Student: The target is an antibiotic biosynthesis monooxygenase from Actinomycetes, or possibly one domain of it: MSVIMIAEVAGADATFIDAMRAAGVAEALATRPGFVSHISGAADSGYRVVEVWESREAHQDWVDKVVLPNMPPGAPAPTTEYIDLLMAVPEG

The starting binder is this nanobody: QVQLQESGGGSVQPGGSLTLSCAASGYTDNTFVMGWFRQAPGKENEGVAAIFIYTGITTYADSVKGRFTISRDNAKDTVYLRMNSLKPEDTAIYYCASFVIYDDEGYFKVYWGQGTQVTVSS

Predicted complex (target, then binder):
């Protein structure tokens, strides 16, 4: 069952995220097995990320193999929630 | 804070090669990505190449794949951009950037060098 992953990255703002994307970080994400889509934007509480993945395990593998190894020790973890995907428009 | 110093820019003919360097100093322990951006006259700033510090994963803009190589020496804090098969379209000011998770200025900061000019013309 595909999942909706919702995360918030405290402290990140649009300027930092735009620079990360321009540096090619999005390309690493787009090529991951099980990745479907990513949208994100700035909210009052921080930078909000919504992604669709083919499974929780696929997103967790991306985090374990790519995200966490690229973080310095002690970096704050984003908050993460998973919700079952029941409908997407346009239909994937 | 991170301070960045670029070097290695200059003028070359089409087909030539240059290697840019970027030396980082200051609070570099929390840098997780370093990269190269460029800005041509009248154009928007664009990403060229980046390297993830802890894993060595590299990324490239499509326009430079196969011609440019980003690398980092074994002593951390310096990255290089080897540019081969240069074209007039590569003419730009090249900026080094360091992406820091946190330091004494806060969380998720980008630090920029002053830029180095690369000119490719016959």
């Amino acid at each position: 069952m595909s999942v909706i992953m919702i995360a918030e990255v405290a402290g990140a703002d649009a300027t930092f995220i735009d620079a990360m994307r321009a540096a090619g970080v999005a390309e690493a994400l787009a090529t991951r097995p099980g990745f479907v889509s990513h949208i994100s934007g700035a909210a009052d509480s921080g930078y909000r990320v919504v992604e669709v993945w083919e499974s929780r395990e696929a997103h967790q593998d991306w985090v374990d193999k790519v995200v966490l190894p690229n973080m310095p020790p002690g970096a704050p973890a984003p908050t993460t929630e998973y919700i079952d995907l029941l409908m997407a428009v346009p239909e994937g | 804070q991170v301070q960045l110093q670029e070097s290695g820019g200059g003028s070359v003919q089409p087909g030539g090669s240059l290697t840019l360097s970027c030396a980082a100093s200051g609070y570099t322990d929390n840098t997780f990505v370093m990269g190269w951006f460029r800005q041509a006259p009248g154009k928007e700033n664009e990403g060229v190449a980046a390297i993830f510090i802890y894993t060595g994963i590299t990324t490239y803009a499509d326009s430079v794949k196969g011609r440019f190589t980003i690398s980092r020496d074994n002593a951390k804090d310096t990255v290089y951009l080897r540019m081969n098969s240069l074209k007039p379209e590569d003419t730009a000011i090249y900026y080094c950037a360091s992406f820091v998770i946190y330091d004494d200025e806060g969380y998720f900061k980008v630090y920029w060098g002053q830029g180095t000019q690369v000119t490719v013309s016959s």

Where is the site?

Tutor: It spans the target's helical residues from Thr15 to Glu27, a nearby strand and loop carrying Val9, Gly11 and Ala12, and a proline-rich stretch from Pro69 to Pro76. Much of it is nonpolar. Numbering runs sequentially along each chain, without an antibody scheme. All structures and outcomes here are computed predictions, untested by experiment.

Student: What happens with the binder mutations Tyr54 to Leu in CDR2 and Phe108 to Ile in CDR3?

Tutor: The starting design has no reliable placement on the target, so its residues have no assignable contacts. The predicted effect is negative. Replacing both rings with aliphatic side chains leaves the placement uncertain, and the start remains our working design.

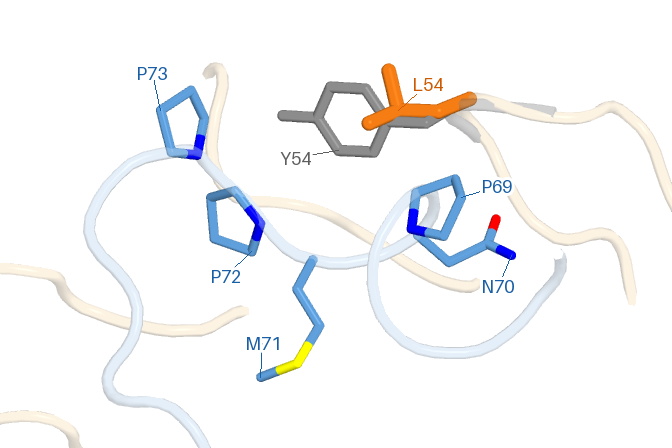
Tyr54 to Leu, with the old side chain in gray, the new one in orange and target residues Pro69 to Pro73 in blue. In every panel, a dashed line is a polar contact in that particular model; a bond that most other predictions lack is treated as absent in the text.

Student: What about Ile57 to Val in CDR2 with Phe99 to Pro in CDR3?

Tutor: The predicted effect is negative, and the pose stays unsettled. Proline may constrain the base of CDR3 awkwardly, but the two mutations cannot be judged separately.

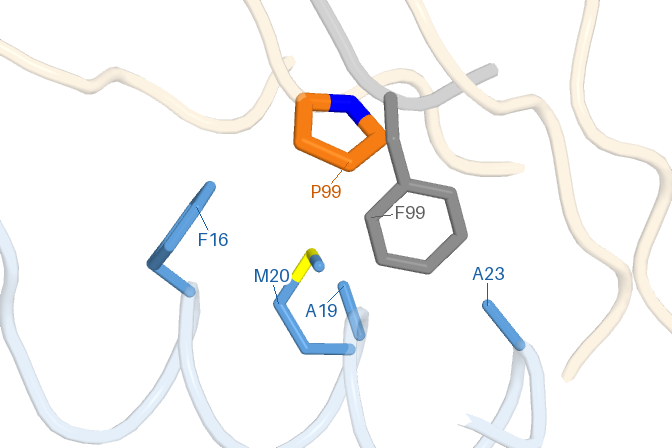
Phe99 to Pro beside target Phe16, Ala19, Met20 and Ala23.

Student: And Tyr54 to His with Thr55 to Asp, both in CDR2?

Tutor: The predicted effect is about neutral. This more polar loop brings no dependable pose either, so the working design stays as it is.

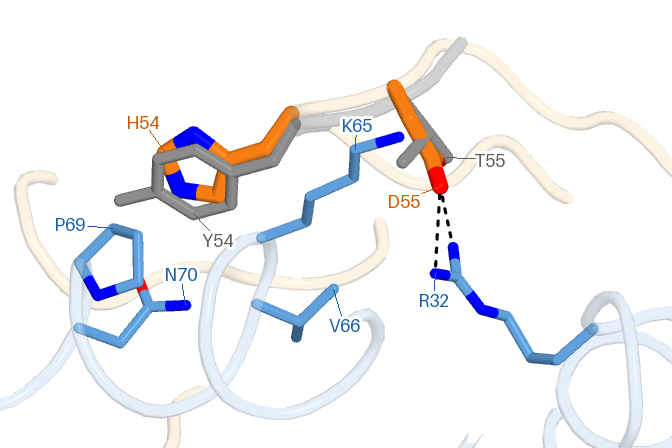
Tyr54 to His and Thr55 to Asp, with the old binder overlaid on the new pose, near target Arg32, Lys65, Val66, Pro69 and Asn70.

Student: How does Phe99 to Leu do alone?

Tutor: It has a negative predicted effect. Leucine is still hydrophobic, so the ring's size or shape may matter, though there are no trustworthy contacts to check.

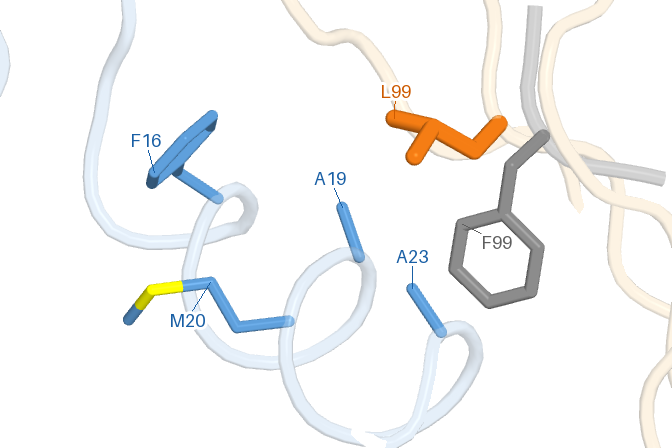
Phe99 to Leu with target Phe16, Ala19, Met20 and Ala23.

Student: Further along CDR3, what about Tyr107 to His and Val110 to Tyr?

Tutor: For this pair the predicted effect is negative. One side chain shrinks and the other grows, but with the binder's position unresolved, the cause is unclear.

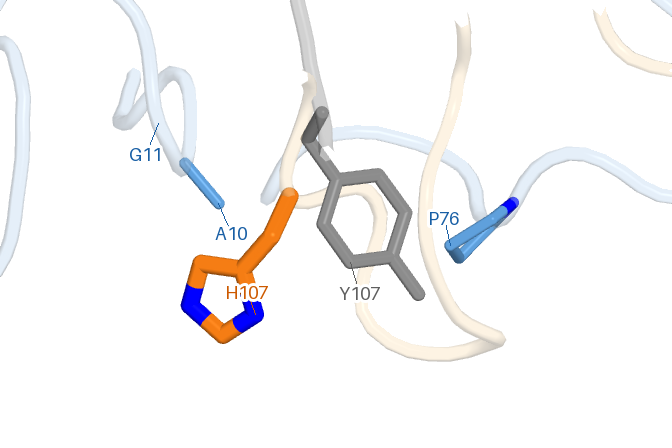
Tyr107 to His near target Ala10, Gly11 and Pro76.

Student: Suppose a variant combines Phe52 to Ile and Tyr54 to Trp in CDR2 with Phe99 to Gly.

Tutor: Its predicted effect is negative, again without a clear pose. Glycine removes the side chain and may loosen CDR3, although either CDR2 mutation could also contribute.

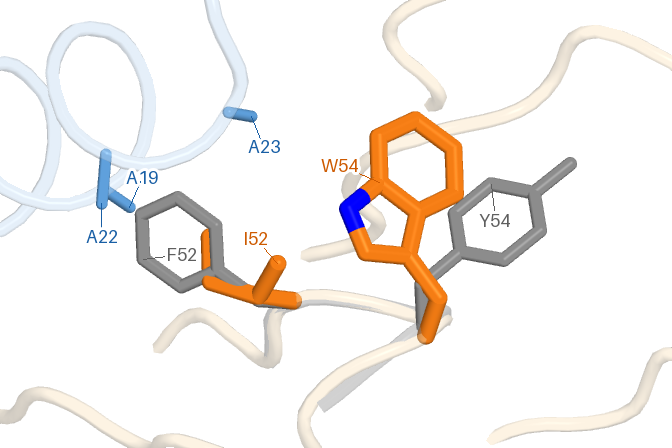
Tyr54 to Trp and Phe52 to Ile, with the old binder overlaid on the new pose, near target Ala19, Ala22 and Ala23.

Student: What does Phe99 to Asn do by itself?

Tutor: The predicted effect is negative, and placement remains doubtful. Both a polar amide and leucine fall short of phenylalanine, suggesting that this position prefers a large ring.

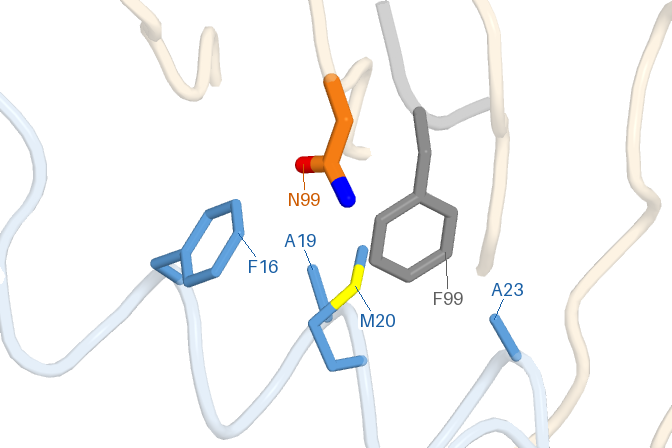
Phe99 to Asn beside target Phe16, Ala19, Met20 and Ala23.

Student: How about Asn30 to Asp in CDR1, together with Phe52 to Leu and Phe99 to Leu?

Tutor: Their predicted effect is negative, with no reliable interface to inspect. That agrees with Phe99 to Leu alone and says little about the other two. The working design is still the start.

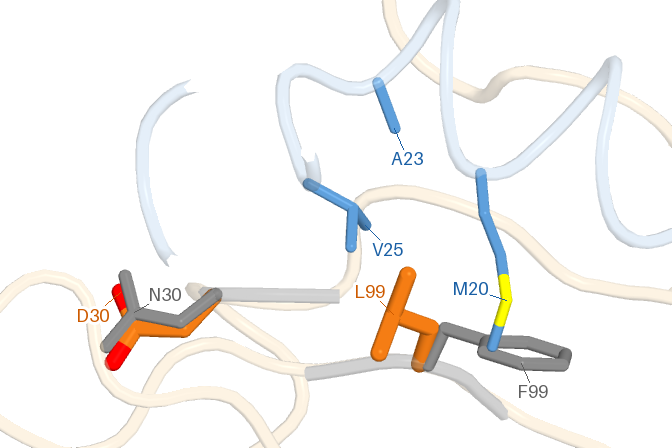
Phe99 to Leu and Asn30 to Asp, with the old binder overlaid on the new pose, near target Met20, Ala23 and Val25.

Student: And Asn30 to Gly, Phe52 to Tyr and Tyr107 to Lys?

Tutor: The predicted effect is positive, and this variant becomes the working design. It has a defined pose, in which binder Tyr52 lies against target Val25 and Asn70 and hydrogen-bonds to the Val25 backbone. Binder Gly30 grazes target Pro72, while Lys107 makes no lasting contact. The added hydroxyl may help orient the binder, but the credit belongs to the three mutations together.

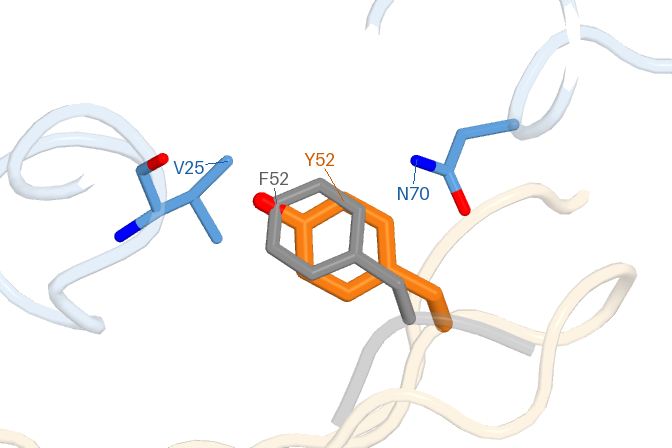
Phe52 to Tyr with target Val25 and Asn70.

Student: From there, what about Gly30 to Gln, Thr59 to Glu in CDR2 and Phe108 to Ile?

Tutor: Binder Gly30 brushes target Pro72, Thr59 hydrogen-bonds to the backbone of target Ala23, and Phe108 covers target Val9 through Ala12 and Phe16. The predicted effect is strongly negative, and the pose becomes uncertain. Losing the ring, putting a charge beside a nonpolar helix or crowding position 30 could each be responsible.

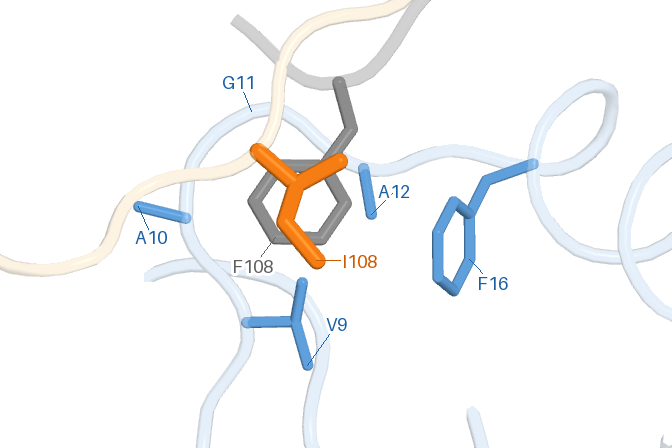
Phe108 to Ile beside target Val9, Ala10, Gly11, Ala12 and Phe16.

Student: What about Gly30 to Trp, Tyr54 to Trp and Phe99 to His?

Tutor: Besides Gly30's light touch, binder Tyr54 rests on target Met71, Pro72 and Pro73, and Phe99 on target Phe16, Ala19, Met20 and Ala23. This variant has a large negative predicted effect and no dependable placement. The tryptophans may be too bulky, or histidine too polar for that helix face. The working design is unchanged.

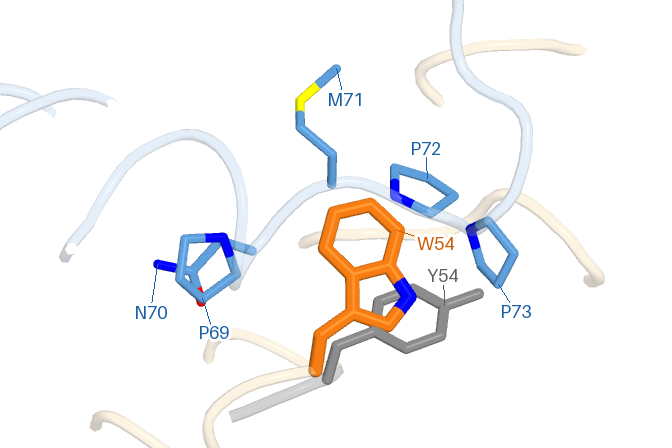
Tyr54 to Trp, with the variant overlaid on the earlier design's pose, near target Pro69 to Pro73.

Student: And Val33 to Leu in CDR1 with Asp103 to Gly in CDR3?

Tutor: Binder Val33 sits against target Val25, and Asp103 has no consistent partner. The predicted effect is strongly positive, so both mutations enter the working design. Leu33 now meets target Met20, and Gly103 skims target Pro76. Backbone hydrogen bonds appear between binder Gly47 and target Ala22 and between binder Gly106 and target Gly11, while binder Tyr102 leaves target Pro76. A longer hydrophobic side chain and the removal of a charge may together let the binder seat more closely.

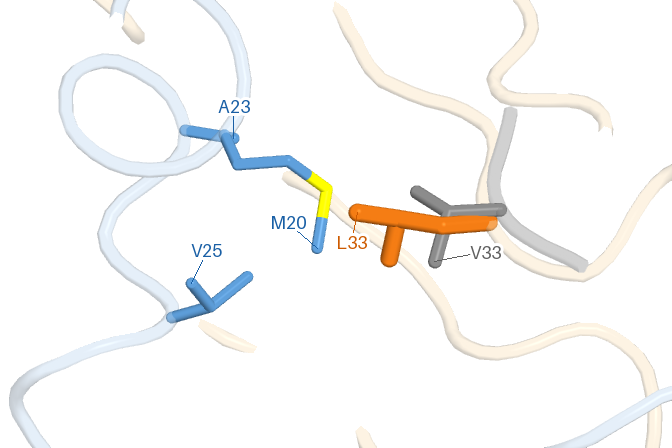
Val33 to Leu with target Met20, Ala23 and Val25.

Student: What if position 103 changes again, Gly103 to Ala?

Tutor: The glycine only just reaches target Pro76. The predicted effect is positive, and alanine is carried forward. It lightly touches target Ala75 and Pro76. Binder Phe32 and Phe108 both gain contact with target Met71, while binder Tyr54 loses target Asn70. Since alanine's own contacts are faint, it may work by steadying the loop.

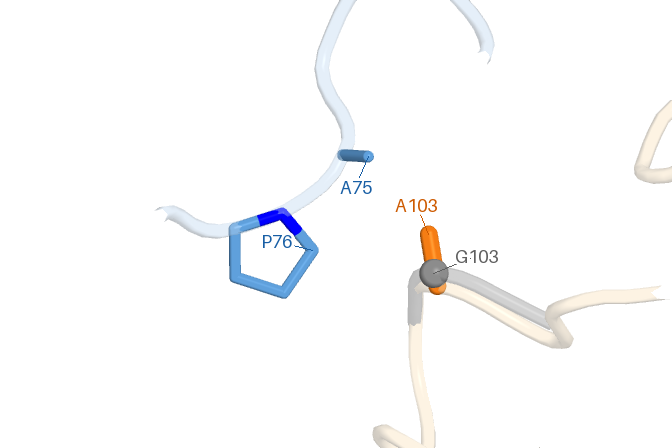
Gly103 to Ala near target Ala75 and Pro76.

Student: How do Tyr52 to Leu and Phe99 to Val fare?

Tutor: At this stage binder Tyr52 leans on target Asn70, and Phe99 on target Phe16, Ala19 and Met20. The predicted effect is strongly negative, and the pose is no longer defined. Valine is probably too short to cover that hydrophobic patch, consistent with the other replacements of Phe99, but losing Tyr52 may matter too.

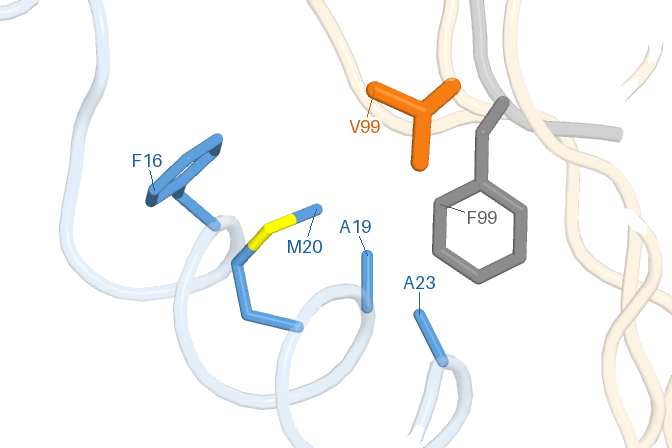
Phe99 to Val beside target Phe16, Ala19, Met20 and Ala23.

Student: What about Thr59 to Val, with Lys109 to Glu in CDR3?

Tutor: Binder Thr59 hydrogen-bonds to the target's Ala23 backbone, and Lys109 grazes target Phe16. The pair has a positive predicted effect and joins the working design. Val59 gives up the hydrogen bond and nestles against target Gly24, while Glu109 keeps the same faint contact. Valine resembles threonine in shape and may be easier to bury here, though the charge reversal could also contribute.

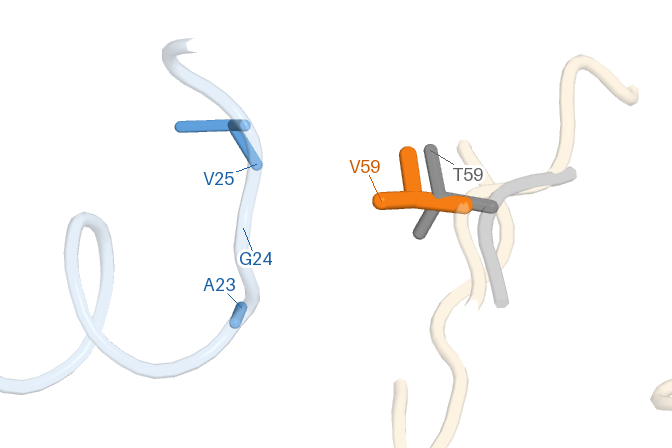
Thr59 to Val with target Ala23, Gly24 and Val25.

Student: And Phe32 to Ile in CDR1?

Tutor: That ring bridges target Phe16 and Met20 in the helix and Met71 and Pro72 in the loop. The predicted effect is strongly negative, so Phe32 stays. Isoleucine retains only target Pro72. Binder Ile101, Phe108 and Val110 also lose target Pro76, Met71 and Ala19, respectively, although Tyr54 regains target Asn70. The ring seems to span the site and support the packing around it.

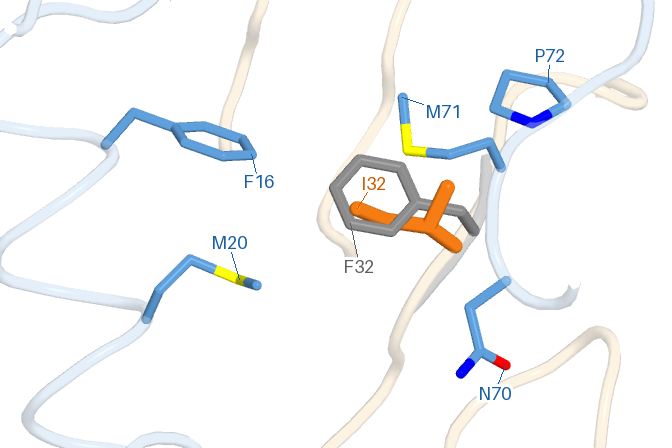
Phe32 to Ile among target Phe16, Met20, Asn70, Met71 and Pro72.

Student: What does Tyr52 to Phe do, restoring the starting residue?

Tutor: The tyrosine rests against target Asn70. The predicted effect is negative, so it is kept. Phenylalanine touches both target Val25 and Asn70, so the contacts don't explain the loss. The hydroxyl appears useful, even though its earlier hydrogen bond is no longer seen in the working design.

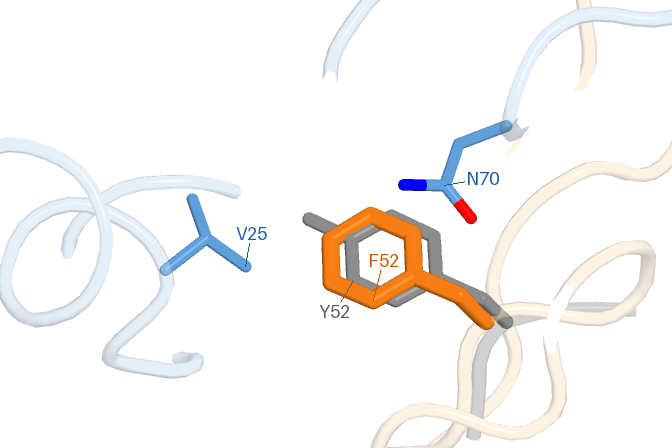
Tyr52 to Phe beside target Val25 and Asn70.

Student: And Phe32 to Leu together with Tyr52 to Phe?

Tutor: Binder Phe32 contacts target Phe16, Met20, Met71 and Pro72, and Tyr52 contacts target Asn70. Here the predicted effect is strongly negative. Leu32 reaches target Met20 and Asn70, and Phe52 target Val25 and Asn70. Binder Tyr54 and Phe108 both lose target Met71, Ile101 shifts from target Pro76 to Ala75, and Ala103 picks up target Gly74. The loss exceeds that of Tyr52 to Phe alone, suggesting that leucine, like isoleucine, cannot replace the bridging ring.

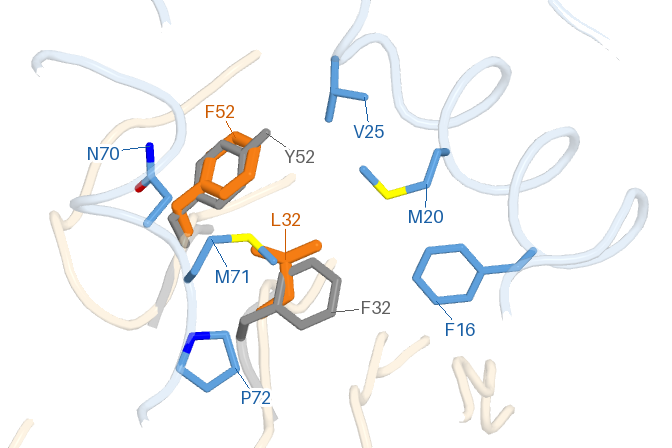
Phe32 to Leu and Tyr52 to Phe with target Phe16, Met20, Val25, Asn70, Met71 and Pro72.

Student: Which design comes out best overall?

Tutor: The working design carrying Asn30 to Gly, Val33 to Leu, Phe52 to Tyr, Thr59 to Val, Asp103 to Ala, Tyr107 to Lys and Lys109 to Glu. Relative to the start, the predicted effect is strongly positive, and the interface is modelled with confidence. Its sequence is: QVQLQESGGGSVQPGGSLTLSCAASGYTDGTFLMGWFRQAPGKENEGVAAIYIYTGITVYADSVKGRFTISRDNAKDTVYLRMNSLKPEDTAIYYCASFVIYADEGKFEVYWGQGTQVTVSS

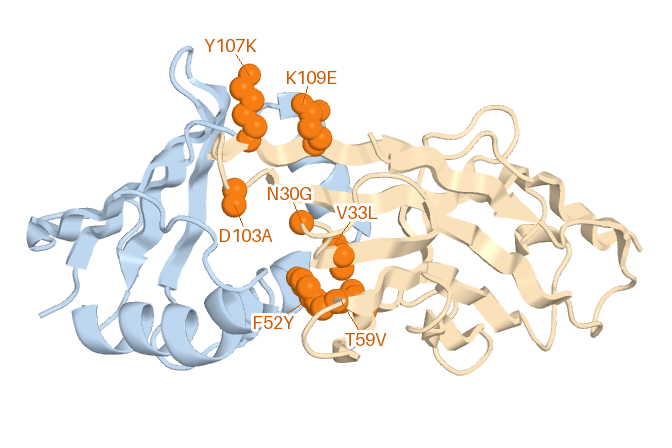
The final complex, with the target in pale blue, the binder in pale orange and side chains that differ from the start as orange spheres.

Student: So what does this target want from a binder?

Tutor: The predictions favor aromatic and other hydrophobic side chains around target Phe16, Met20, Met71 and Pro72. Single mutations support binder Phe32, which bridges helix and loop, and Phe99, which covers the helix. Binder Phe108 adds packing and a backbone hydrogen bond at target Gly11, and Tyr54 and Ile101 line the target's proline-rich loop, though their individual contributions are not isolated. The binder's framework takes part too, with Phe37 on target Ala22 and Ala23 and Gly47 hydrogen-bonded to the Ala22 backbone.

Around that core, the predictions favor tyrosine over phenylalanine at binder position 52 and alanine over glycine at 103. Nonpolar Leu33 and Val59 also appear to suit the site, each judged only alongside another mutation. They disfavor aliphatic replacements for Phe32, smaller or more polar residues in place of Phe99 and, less certainly, bulk at position 30 or loss of the ring at 108.